Design review of a minibinder against a Sphingomonadaceae DUF4197 protein

The starting design is a 92-residue minibinder that lays two helices across a mostly helical surface of its target, a DUF4197 domain-containing protein from Sphingomonadaceae. Nothing here has been measured at the bench: every structure and every effect on binding is a computer prediction.

Target sequence, which may be one domain of the protein: MQAVGRRAVLAGFLATGVMALPGCTTIGRPSYTDIIENLLMLSSQRAFARLTQPDGFWDSQVARINMPVLFGRPGSVAQKVFRSPLFKEKLQRELNRIAEDGARVAAPIVYDAVRSLTVTDALALLRGGDTSATTFLRQSMGSGLVNAMIPELDRVMRMAEDPILNTAVNALTGVNMADAAHALALEADNAIWYEIGAQEADIRAHPESTNDGALIAALKLAKGI

Starting binder sequence: SEEEERRRRILEEAEEFFKKQEKMFKRQVKLIIELYLEERERVREAARRGGGEGLEEALREVERNYLFILEVAYDAYIRILSEYRIRVLRRL

Predicted structure:
Amino acid sequence: MQAVGRRAVLAGFLATGVMALPGCTTIGRPSYTDIIENLLMLSSQRAFARLTQPDGFWDSQVARINMPVLFGRPGSVAQKVFRSPLFKEKLQRELNRIAEDGARVAAPIVYDAVRSLTVTDALALLRGGDTSATTFLRQSMGSGLVNAMIPELDRVMRMAEDPILNTAVNALTGVNMADAAHALALEADNAIWYEIGAQEADIRAHPESTNDGALIAALKLAKGI
Amino acid sequence: SEEEERRRRILEEAEEFFKKQEKMFKRQVKLIIELYLEERERVREAARRGGGEGLEEALREVERNYLFILEVAYDAYIRILSEYRIRVLRRL
């Protein structure tokens, strides 16, 4: 009796063509892990789409890089150099422009980290704060993004032969271009993660913007419908 | 001989280094002058909108700041050349 009924139900699904759309027929419930990975992938893709554009860092409300601490050390002679607003602005713009090259290296690394992410409590991340998934991903990556960006930033800075950047670095006793690249990598890492977090928060606030039915449903459930 | 060729290569490398540093310094000086002139104009424009009070002191401040930036660039240029010259002499 039950064996015949199951076959008839399966044959009915095939006859209606629902099996030609497996996701629709067997509406598989993506695990909460799959939802977190999708949320992070979309957040990261939106962040890097913005940050790799011209002025992507400069125009971002959360990712604009201010002067790295290295250039503003207390008591340094370099602090006097940065009293000039125009010089400081030109240096800051150049650093934000160079950070775009860092973001281009960072993007595929973040995407790979999302794909290989191991999540033990995905529901806690969904119910956490607006950037809880981003925070978890960042913690799992540790210094990996900084370390990956340093060689590219050092190369770009050296090849640019930019007189504003060289003037600023030369004002810092005992500091070379590699030190400047490391300082920018730290700032770019913060800026990238702030932007990814902002995209996660935006997706959580407007889940329908994703056009991903499973993600929309999961995010609405996390809000307590 | 082999020693003469080694010394020739060292001196050629040094000449290229000094030329590159001189070119960078000239570019820095040009940039500093351009930024100075632009900042002077921004200060003058702001004074026109704000009634002009304190303009002379603001212009002197811009001049002091950019003379300092120029001094920093020059001191760094001289230091870089001096340190490199010592390294070249040790290799000869």

The site is formed by two stretches of the target, Val77 to Lys90 and Glu161 to Ala171. On the binder's first helix, Lys20, Met24, Arg27, Gln28 and Leu31 gather around target Glu161 and Pro163, while Leu35, Glu38, Glu39 and Arg42 lie near target Leu86 and its neighbors. On the second helix, Tyr66 meets target Ser84, Phe68 and Ile69 cover target Val81, and Val72 and Ala76 rest against target Ala171 and Asn170. Each mutant carries a single substitution in the binder and is compared with the current lead, the best design up to that point, which at first is the starting design.

Asn65→Ser, on the second helix, gives weaker predicted binding. The asparagine only grazes target Arg83 and Ser84, and the shorter serine keeps no lasting contact with the target. The lost reach may matter, but so faint a contact does not fully explain the result. Asn65 stays.

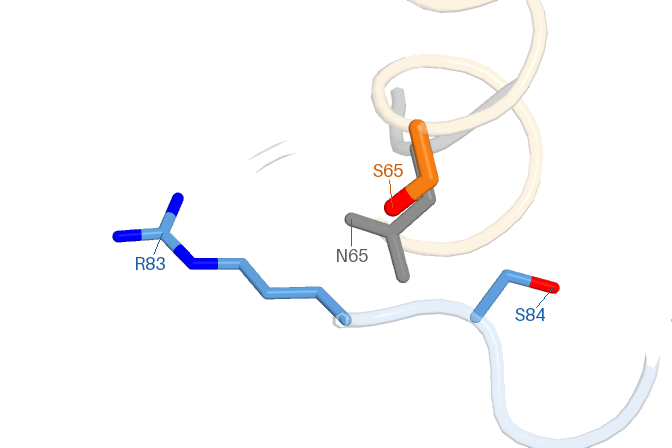
Binder Asn65→Ser beside target Arg83 and Ser84, with the old side chain in gray, the new one in orange and target residues in blue. The close-ups each come from a single predicted structure, whose polar contacts are dashed; the text goes by what most predictions agree on, which may be fewer bonds.

With Glu39→Tyr, on the first helix, predicted affinity falls sharply. The glutamate hydrogen-bonds to target Ser84 and lies against Leu86, whereas the mutant cannot be placed on the target with confidence, so its contacts are unknown. Tyrosine removes the negative charge and adds a rigid ring, and either change could be responsible. The substitution is dropped.

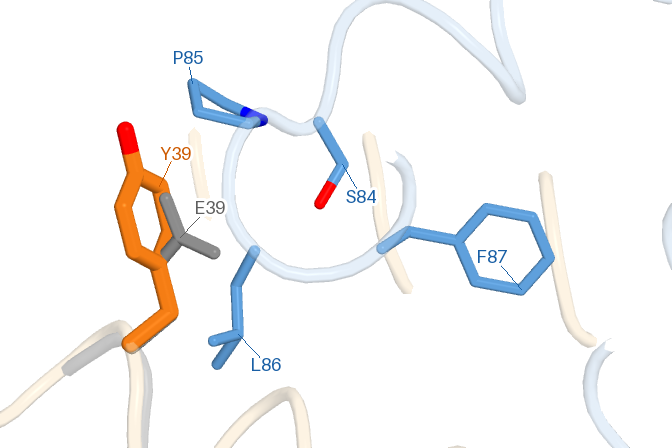
Binder Glu39→Tyr with target Ser84, Pro85, Leu86 and Phe87.

Tyr66→Arg is strongly disfavored by the calculation. The tyrosine, on the second helix, both leans on target Ser84 and hydrogen-bonds to it; with arginine, no dependable binding arrangement emerges. Arginine can also donate hydrogen bonds, but a flexible, charged chain is probably a poor replacement for a flat ring at the edge of a nonpolar patch. The current lead keeps Tyr66.

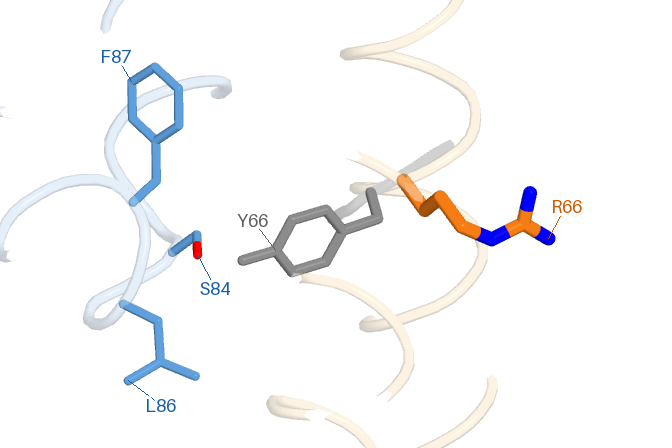
Binder Tyr66→Arg with target Ser84, Leu86 and Phe87.

For Glu38→Ser, predicted binding is much weaker. Although glutamate is charged, its contact here is with the nonpolar side chain of target Leu86, which the carbon portion of a glutamate can help to cover. Serine is probably too short to do the same, though the mutant's position is too uncertain to show this. It is not carried forward.

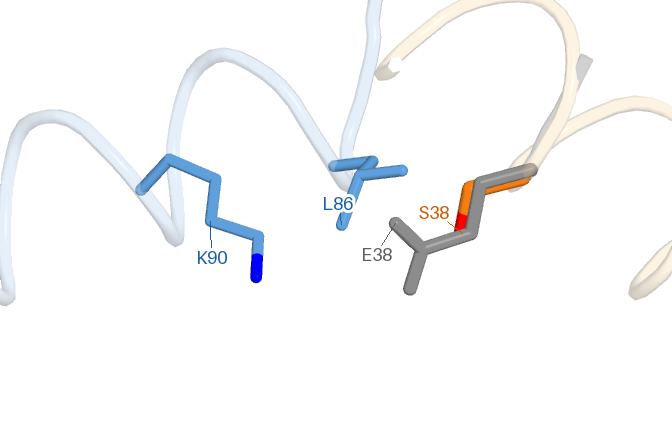
Binder Glu38→Ser, with the mutant overlaid on the earlier design's pose, near target Leu86 and Lys90.

Glu38→Tyr lowers predicted affinity, though less severely than serine does. The ring still touches target Leu86, but binder Glu39 loses its own contact with that leucine, and binder Arg42 loses its salt bridge to target Glu89. Taken together, the two mutants suggest that position 38 needs enough length to reach Leu86, in a form that leaves its neighbors undisturbed. Both also remove a negative charge near target Lys90, which may contribute. Glu38 is retained.

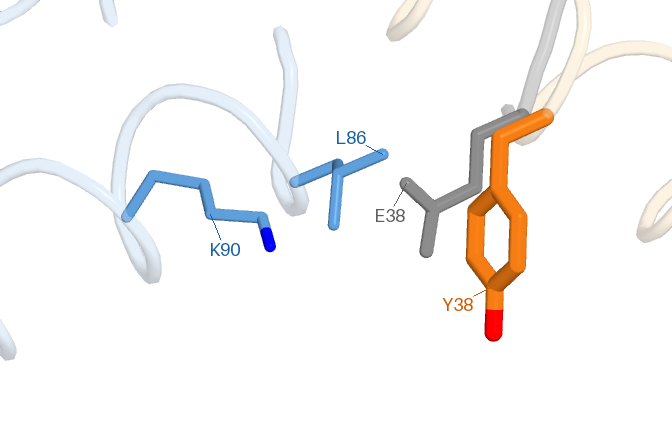
Binder Glu38→Tyr with target Leu86 and Lys90.

The calculation heavily disfavors Glu39→Ala. A methyl side chain cannot make the glutamate's hydrogen bond to target Ser84 and offers little surface to Leu86, and the model finds no convincing placement for the mutant. Since a small residue fares as poorly as tyrosine, crowding alone cannot account for this position, and the missing carboxylate is the likelier common cause. The current lead is unchanged.

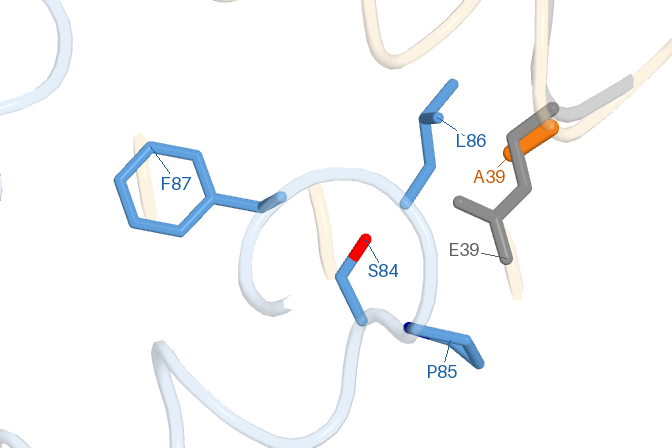
Binder Glu39→Ala, with the mutant overlaid on the earlier design's pose, near target Ser84, Pro85, Leu86 and Phe87.

Ala76→Gln brings a large fall in predicted affinity. The alanine, on the second helix, sits directly against target Asn170. Glutamine could in principle hydrogen-bond with an asparagine, but the mutant yields no trustworthy complex. A reasonable inference is that the surfaces approach too closely here to admit a long polar side chain. Ala76 remains.

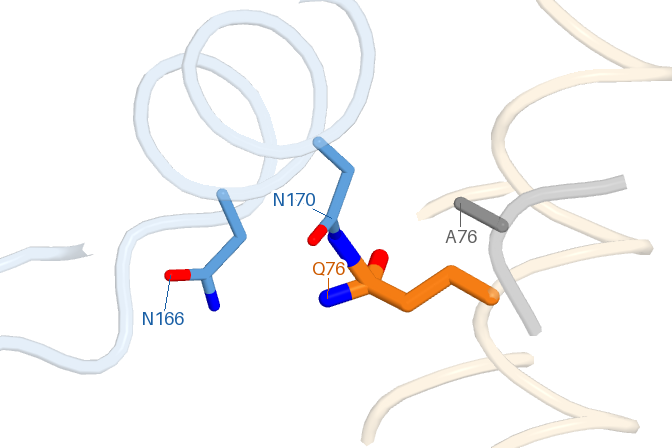
Binder Ala76→Gln with target Asn166 and Asn170.

With Ile69→Trp, predicted binding is far weaker. The isoleucine nestles against target Val81 and Phe87, a hydrophobic contact joining the second helix to the target, and with tryptophan the binder's position becomes unreliable. Both residues are largely nonpolar, so size and shape are the probable issue: the broad indole may not fit a space that suits a compact, branched chain. The mutant is set aside.

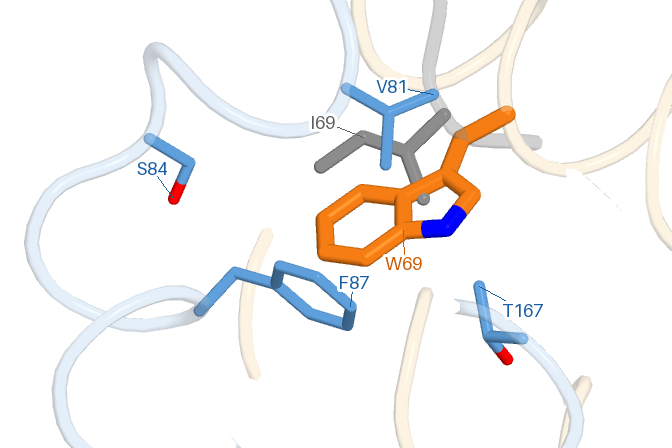
Binder Ile69→Trp with target Val81, Ser84, Phe87 and Thr167.

Ala76→Ser is disfavored by the calculation, by a smaller margin than glutamine. Serine preserves the contact with target Asn170 and even adds a hydrogen bond to its backbone. A new hydrogen bond need not be a net gain, because a hydroxyl gives up its bonds to water on entering an interface. That cost may outweigh the benefit here, and both results at position 76 fit a preference for a small, nonpolar residue. The alanine is kept.

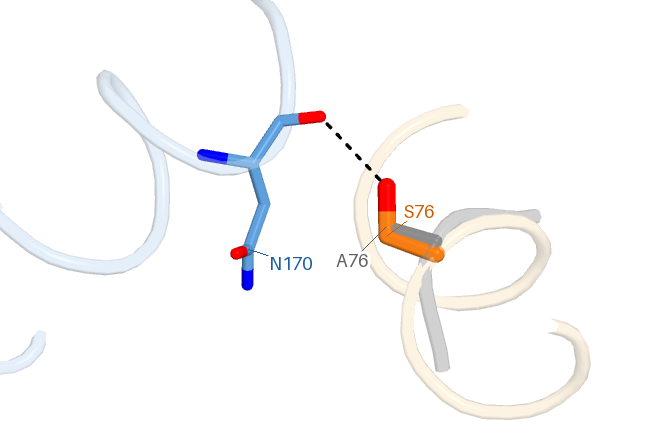
Binder Ala76→Ser with target Asn170.

Predicted affinity falls with Arg27→Tyr, on the first helix. The arginine hydrogen-bonds to the backbone of target Glu161 and rests on Pro163; tyrosine keeps only the proline contact. Nearby, binder Met24 comes away from target Pro163 and Asn166, and binder Leu31 from target Ile164. Binder Gln28 gains a hydrogen bond to the backbone of target Pro163, apparently too little to compensate. The arginine's bond may help hold this part of the helix in place, and Arg27 stays.

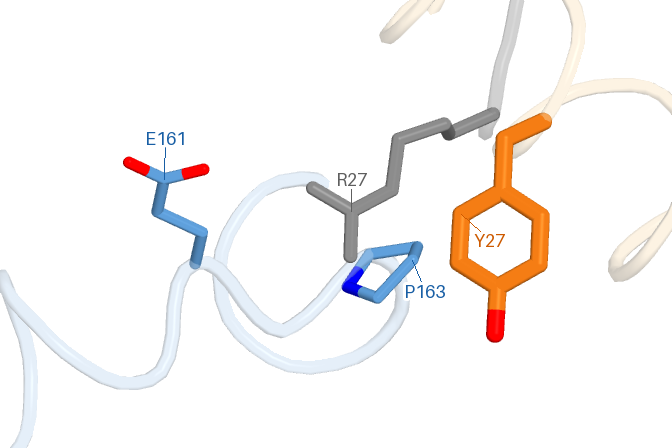
Binder Arg27→Tyr with target Glu161 and Pro163.

Glu39→Asp leaves predicted binding about the same. The shorter acid gives up target Ser84 and Leu86 and forms a salt bridge with target Lys90, and the binder shifts on the surface. Binder Leu35 picks up target Pro163 and Ile164, but binder Met24 loses target Glu161, Pro163 and Asn166, and binder Arg42 comes close to the like charge of target Lys90. Gains and losses appear to cancel. Alongside the tyrosine and alanine results, this suggests that position 39 needs an acid, whose exact partner can vary. With no advantage to aspartate, the current lead retains Glu39.

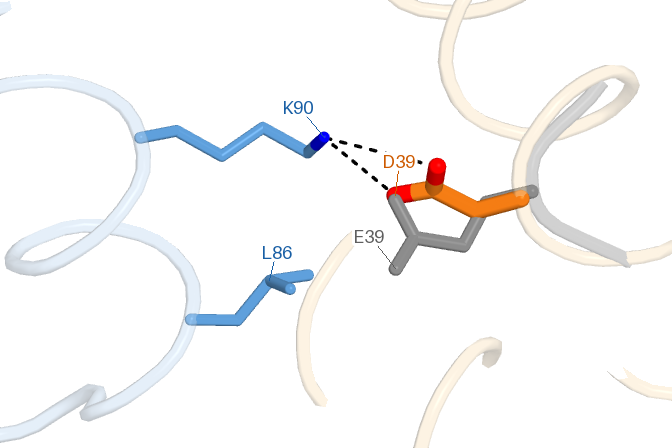
Binder Glu39→Asp, with the old binder overlaid on the new pose, near target Leu86 and Lys90.

Leu31→Met makes predicted binding stronger. The leucine, on the first helix, touches target Pro163 and Ile164; methionine keeps both and also reaches target Phe87. Its longer, unbranched side chain is flexible enough to follow an uneven nonpolar surface, which plausibly lets it span the two stretches of the site. This mutant becomes the current lead, and Met31 is carried forward.

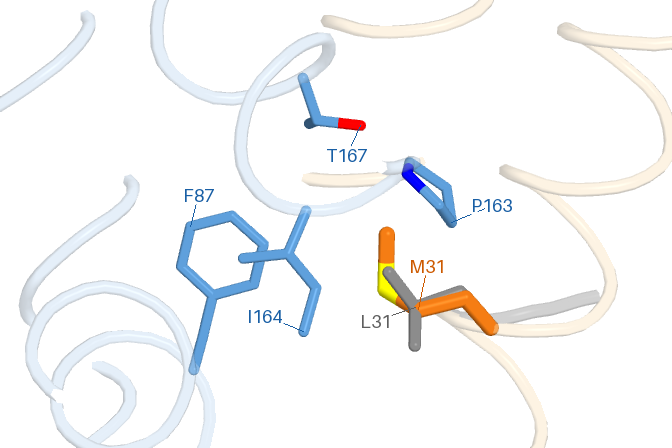
Binder Leu31→Met with target Phe87, Pro163, Ile164 and Thr167.

With Ala73→Ile, predicted affinity rises over that of the Met31 design. The alanine, on the second helix, has no persistent contact with the target, while isoleucine extends to target Thr167, whose methyl group makes it a suitable partner for a nonpolar chain. Binder Gln28 also gains a hydrogen bond to target Asn170, and binder Met31 trades target Phe87 for Lys90. The likely benefit is the filling of unused space, perhaps helped by these adjustments. The current lead now carries both Met31 and Ile73.

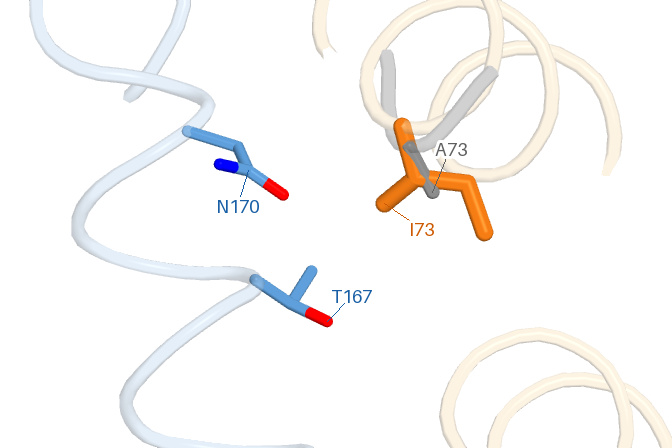
Binder Ala73→Ile with target Thr167 and Asn170.

Phe68→Asp is disfavored by the calculation. The phenylalanine covers target Val77, Lys80 and Val81, whereas aspartate keeps only Lys80 and adds a salt bridge to target Arg83. Elsewhere, binder Tyr66 hydrogen-bonds to target Ser84, binder Val72 touches target Val81, and binder Arg79 bonds to the backbone of target Asn170. However, the links from binder Gln28 to target Asn170 and from binder Met31 to target Lys90 disappear. The new polar contacts seem not to repay the loss of an aromatic cover over the valines, and Phe68 is retained.

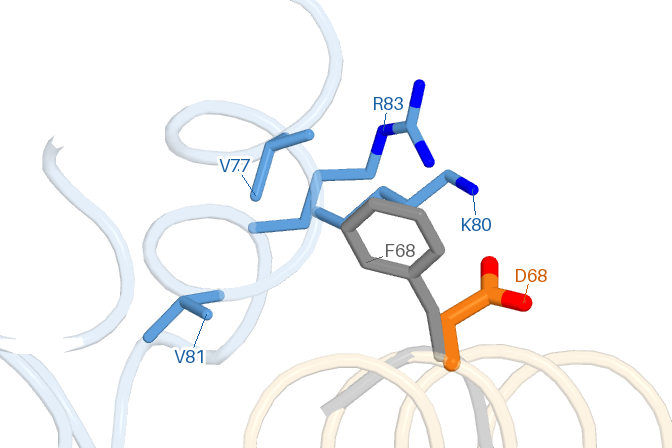
Binder Phe68→Asp with target Val77, Lys80, Val81 and Arg83.

Arg27→Tyr, now made in the design carrying Met31 and Ile73, gives weaker predicted binding. As before, the ring stays against target Pro163 while the hydrogen bond to the backbone of target Glu161 is lost. This time binder Ile32 gains target Phe87, binder Gln28 loses its bond to target Asn170, and binder Met31 leaves target Lys90. The secondary changes differ between the two backgrounds, which points to the arginine itself, with its backbone bond and its positive charge near an acid, as the feature that matters. The current lead keeps it.

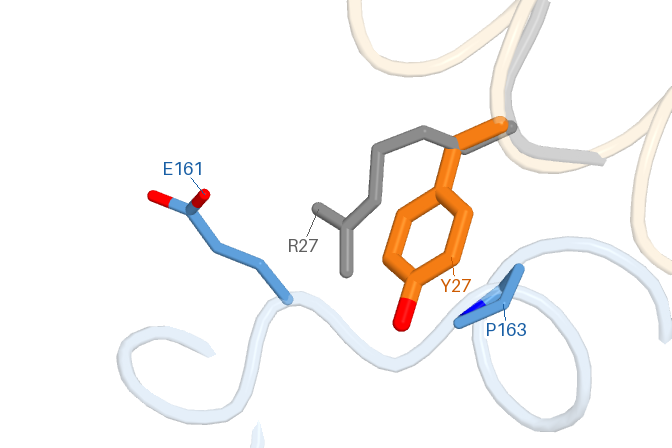
Binder Arg27→Tyr with target Glu161 and Pro163.

For Met24→Glu, predicted affinity drops steeply. The methionine, on the first helix, spreads over target Glu161, Pro163 and Asn166, and the mutant has no well-defined place on the target. Glutamate would replace a nonpolar cover for the proline with a negative charge close to target Glu161 and Asp162, so repulsion and lost hydrophobic contact are both plausible causes. Met24 stays.

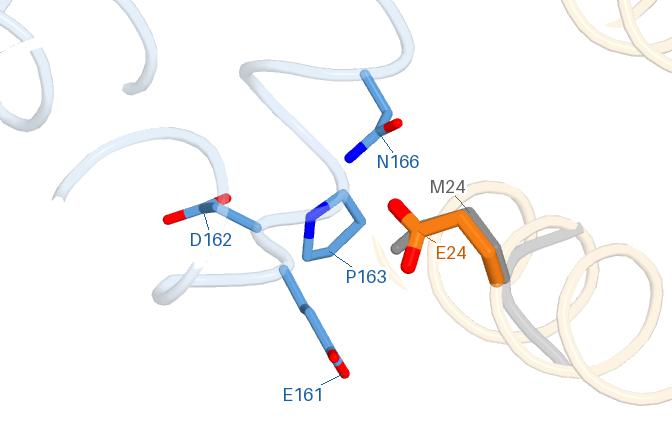
Binder Met24→Glu, with the mutant overlaid on the earlier design's pose, near target Glu161, Asp162, Pro163 and Asn166.

The best design overall is the starting binder with Leu31→Met and Ala73→Ile. Its predicted binding is much stronger than that of the start, and its interface is modelled with confidence.

Final binder sequence: SEEEERRRRILEEAEEFFKKQEKMFKRQVKMIIELYLEERERVREAARRGGGEGLEEALREVERNYLFILEVIYDAYIRILSEYRIRVLRRL

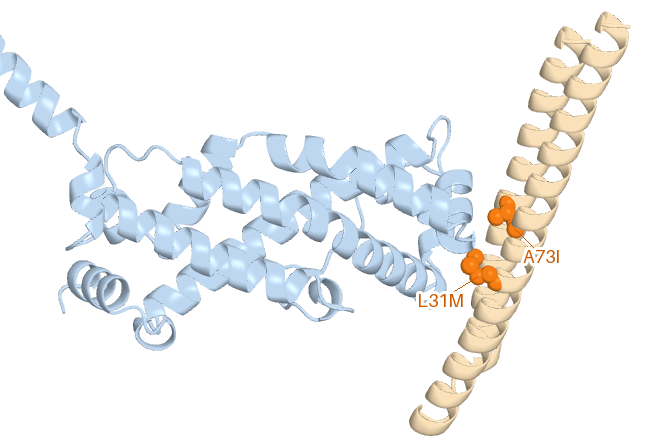
The whole final complex, with the target in pale blue, the binder in pale orange and the side chains that differ from the start, Met31 and Ile73, as orange spheres.

Against this target, the predictions favor a well-fitted nonpolar center. On the binder's first helix, that means methionine at 24 over target Pro163, and methionine at 31 against target Pro163, Ile164 and Lys90. On the second, it means phenylalanine at 68 over target Val77 and Val81, isoleucine at 69 against target Val81 and Phe87, isoleucine at 73 reaching target Thr167, and a small alanine at 76 beside target Asn170. Binder Gln28, Leu35, Arg42 and Val72 also carry the modelled interface, but their preferences are untested.

Around that center, the predictions favor binder Arg27 for the backbone of target Glu161, Glu38 against target Leu86, an acid at 39, and asparagine over serine at 65. They also favor Tyr66 beside target Ser84, although neither it nor Glu39 hydrogen-bonds to that serine in the final model. They argue against an acid at 24 or 68, tyrosine at 27, 38 or 39, very short side chains such as serine at 38 or alanine at 39, arginine at 66, tryptophan's bulk at 69 and polar residues at 76. The computed gains come from modestly longer nonpolar side chains that reach more of the target, whereas trading a nonpolar residue for a new hydrogen bond or salt bridge is disfavored.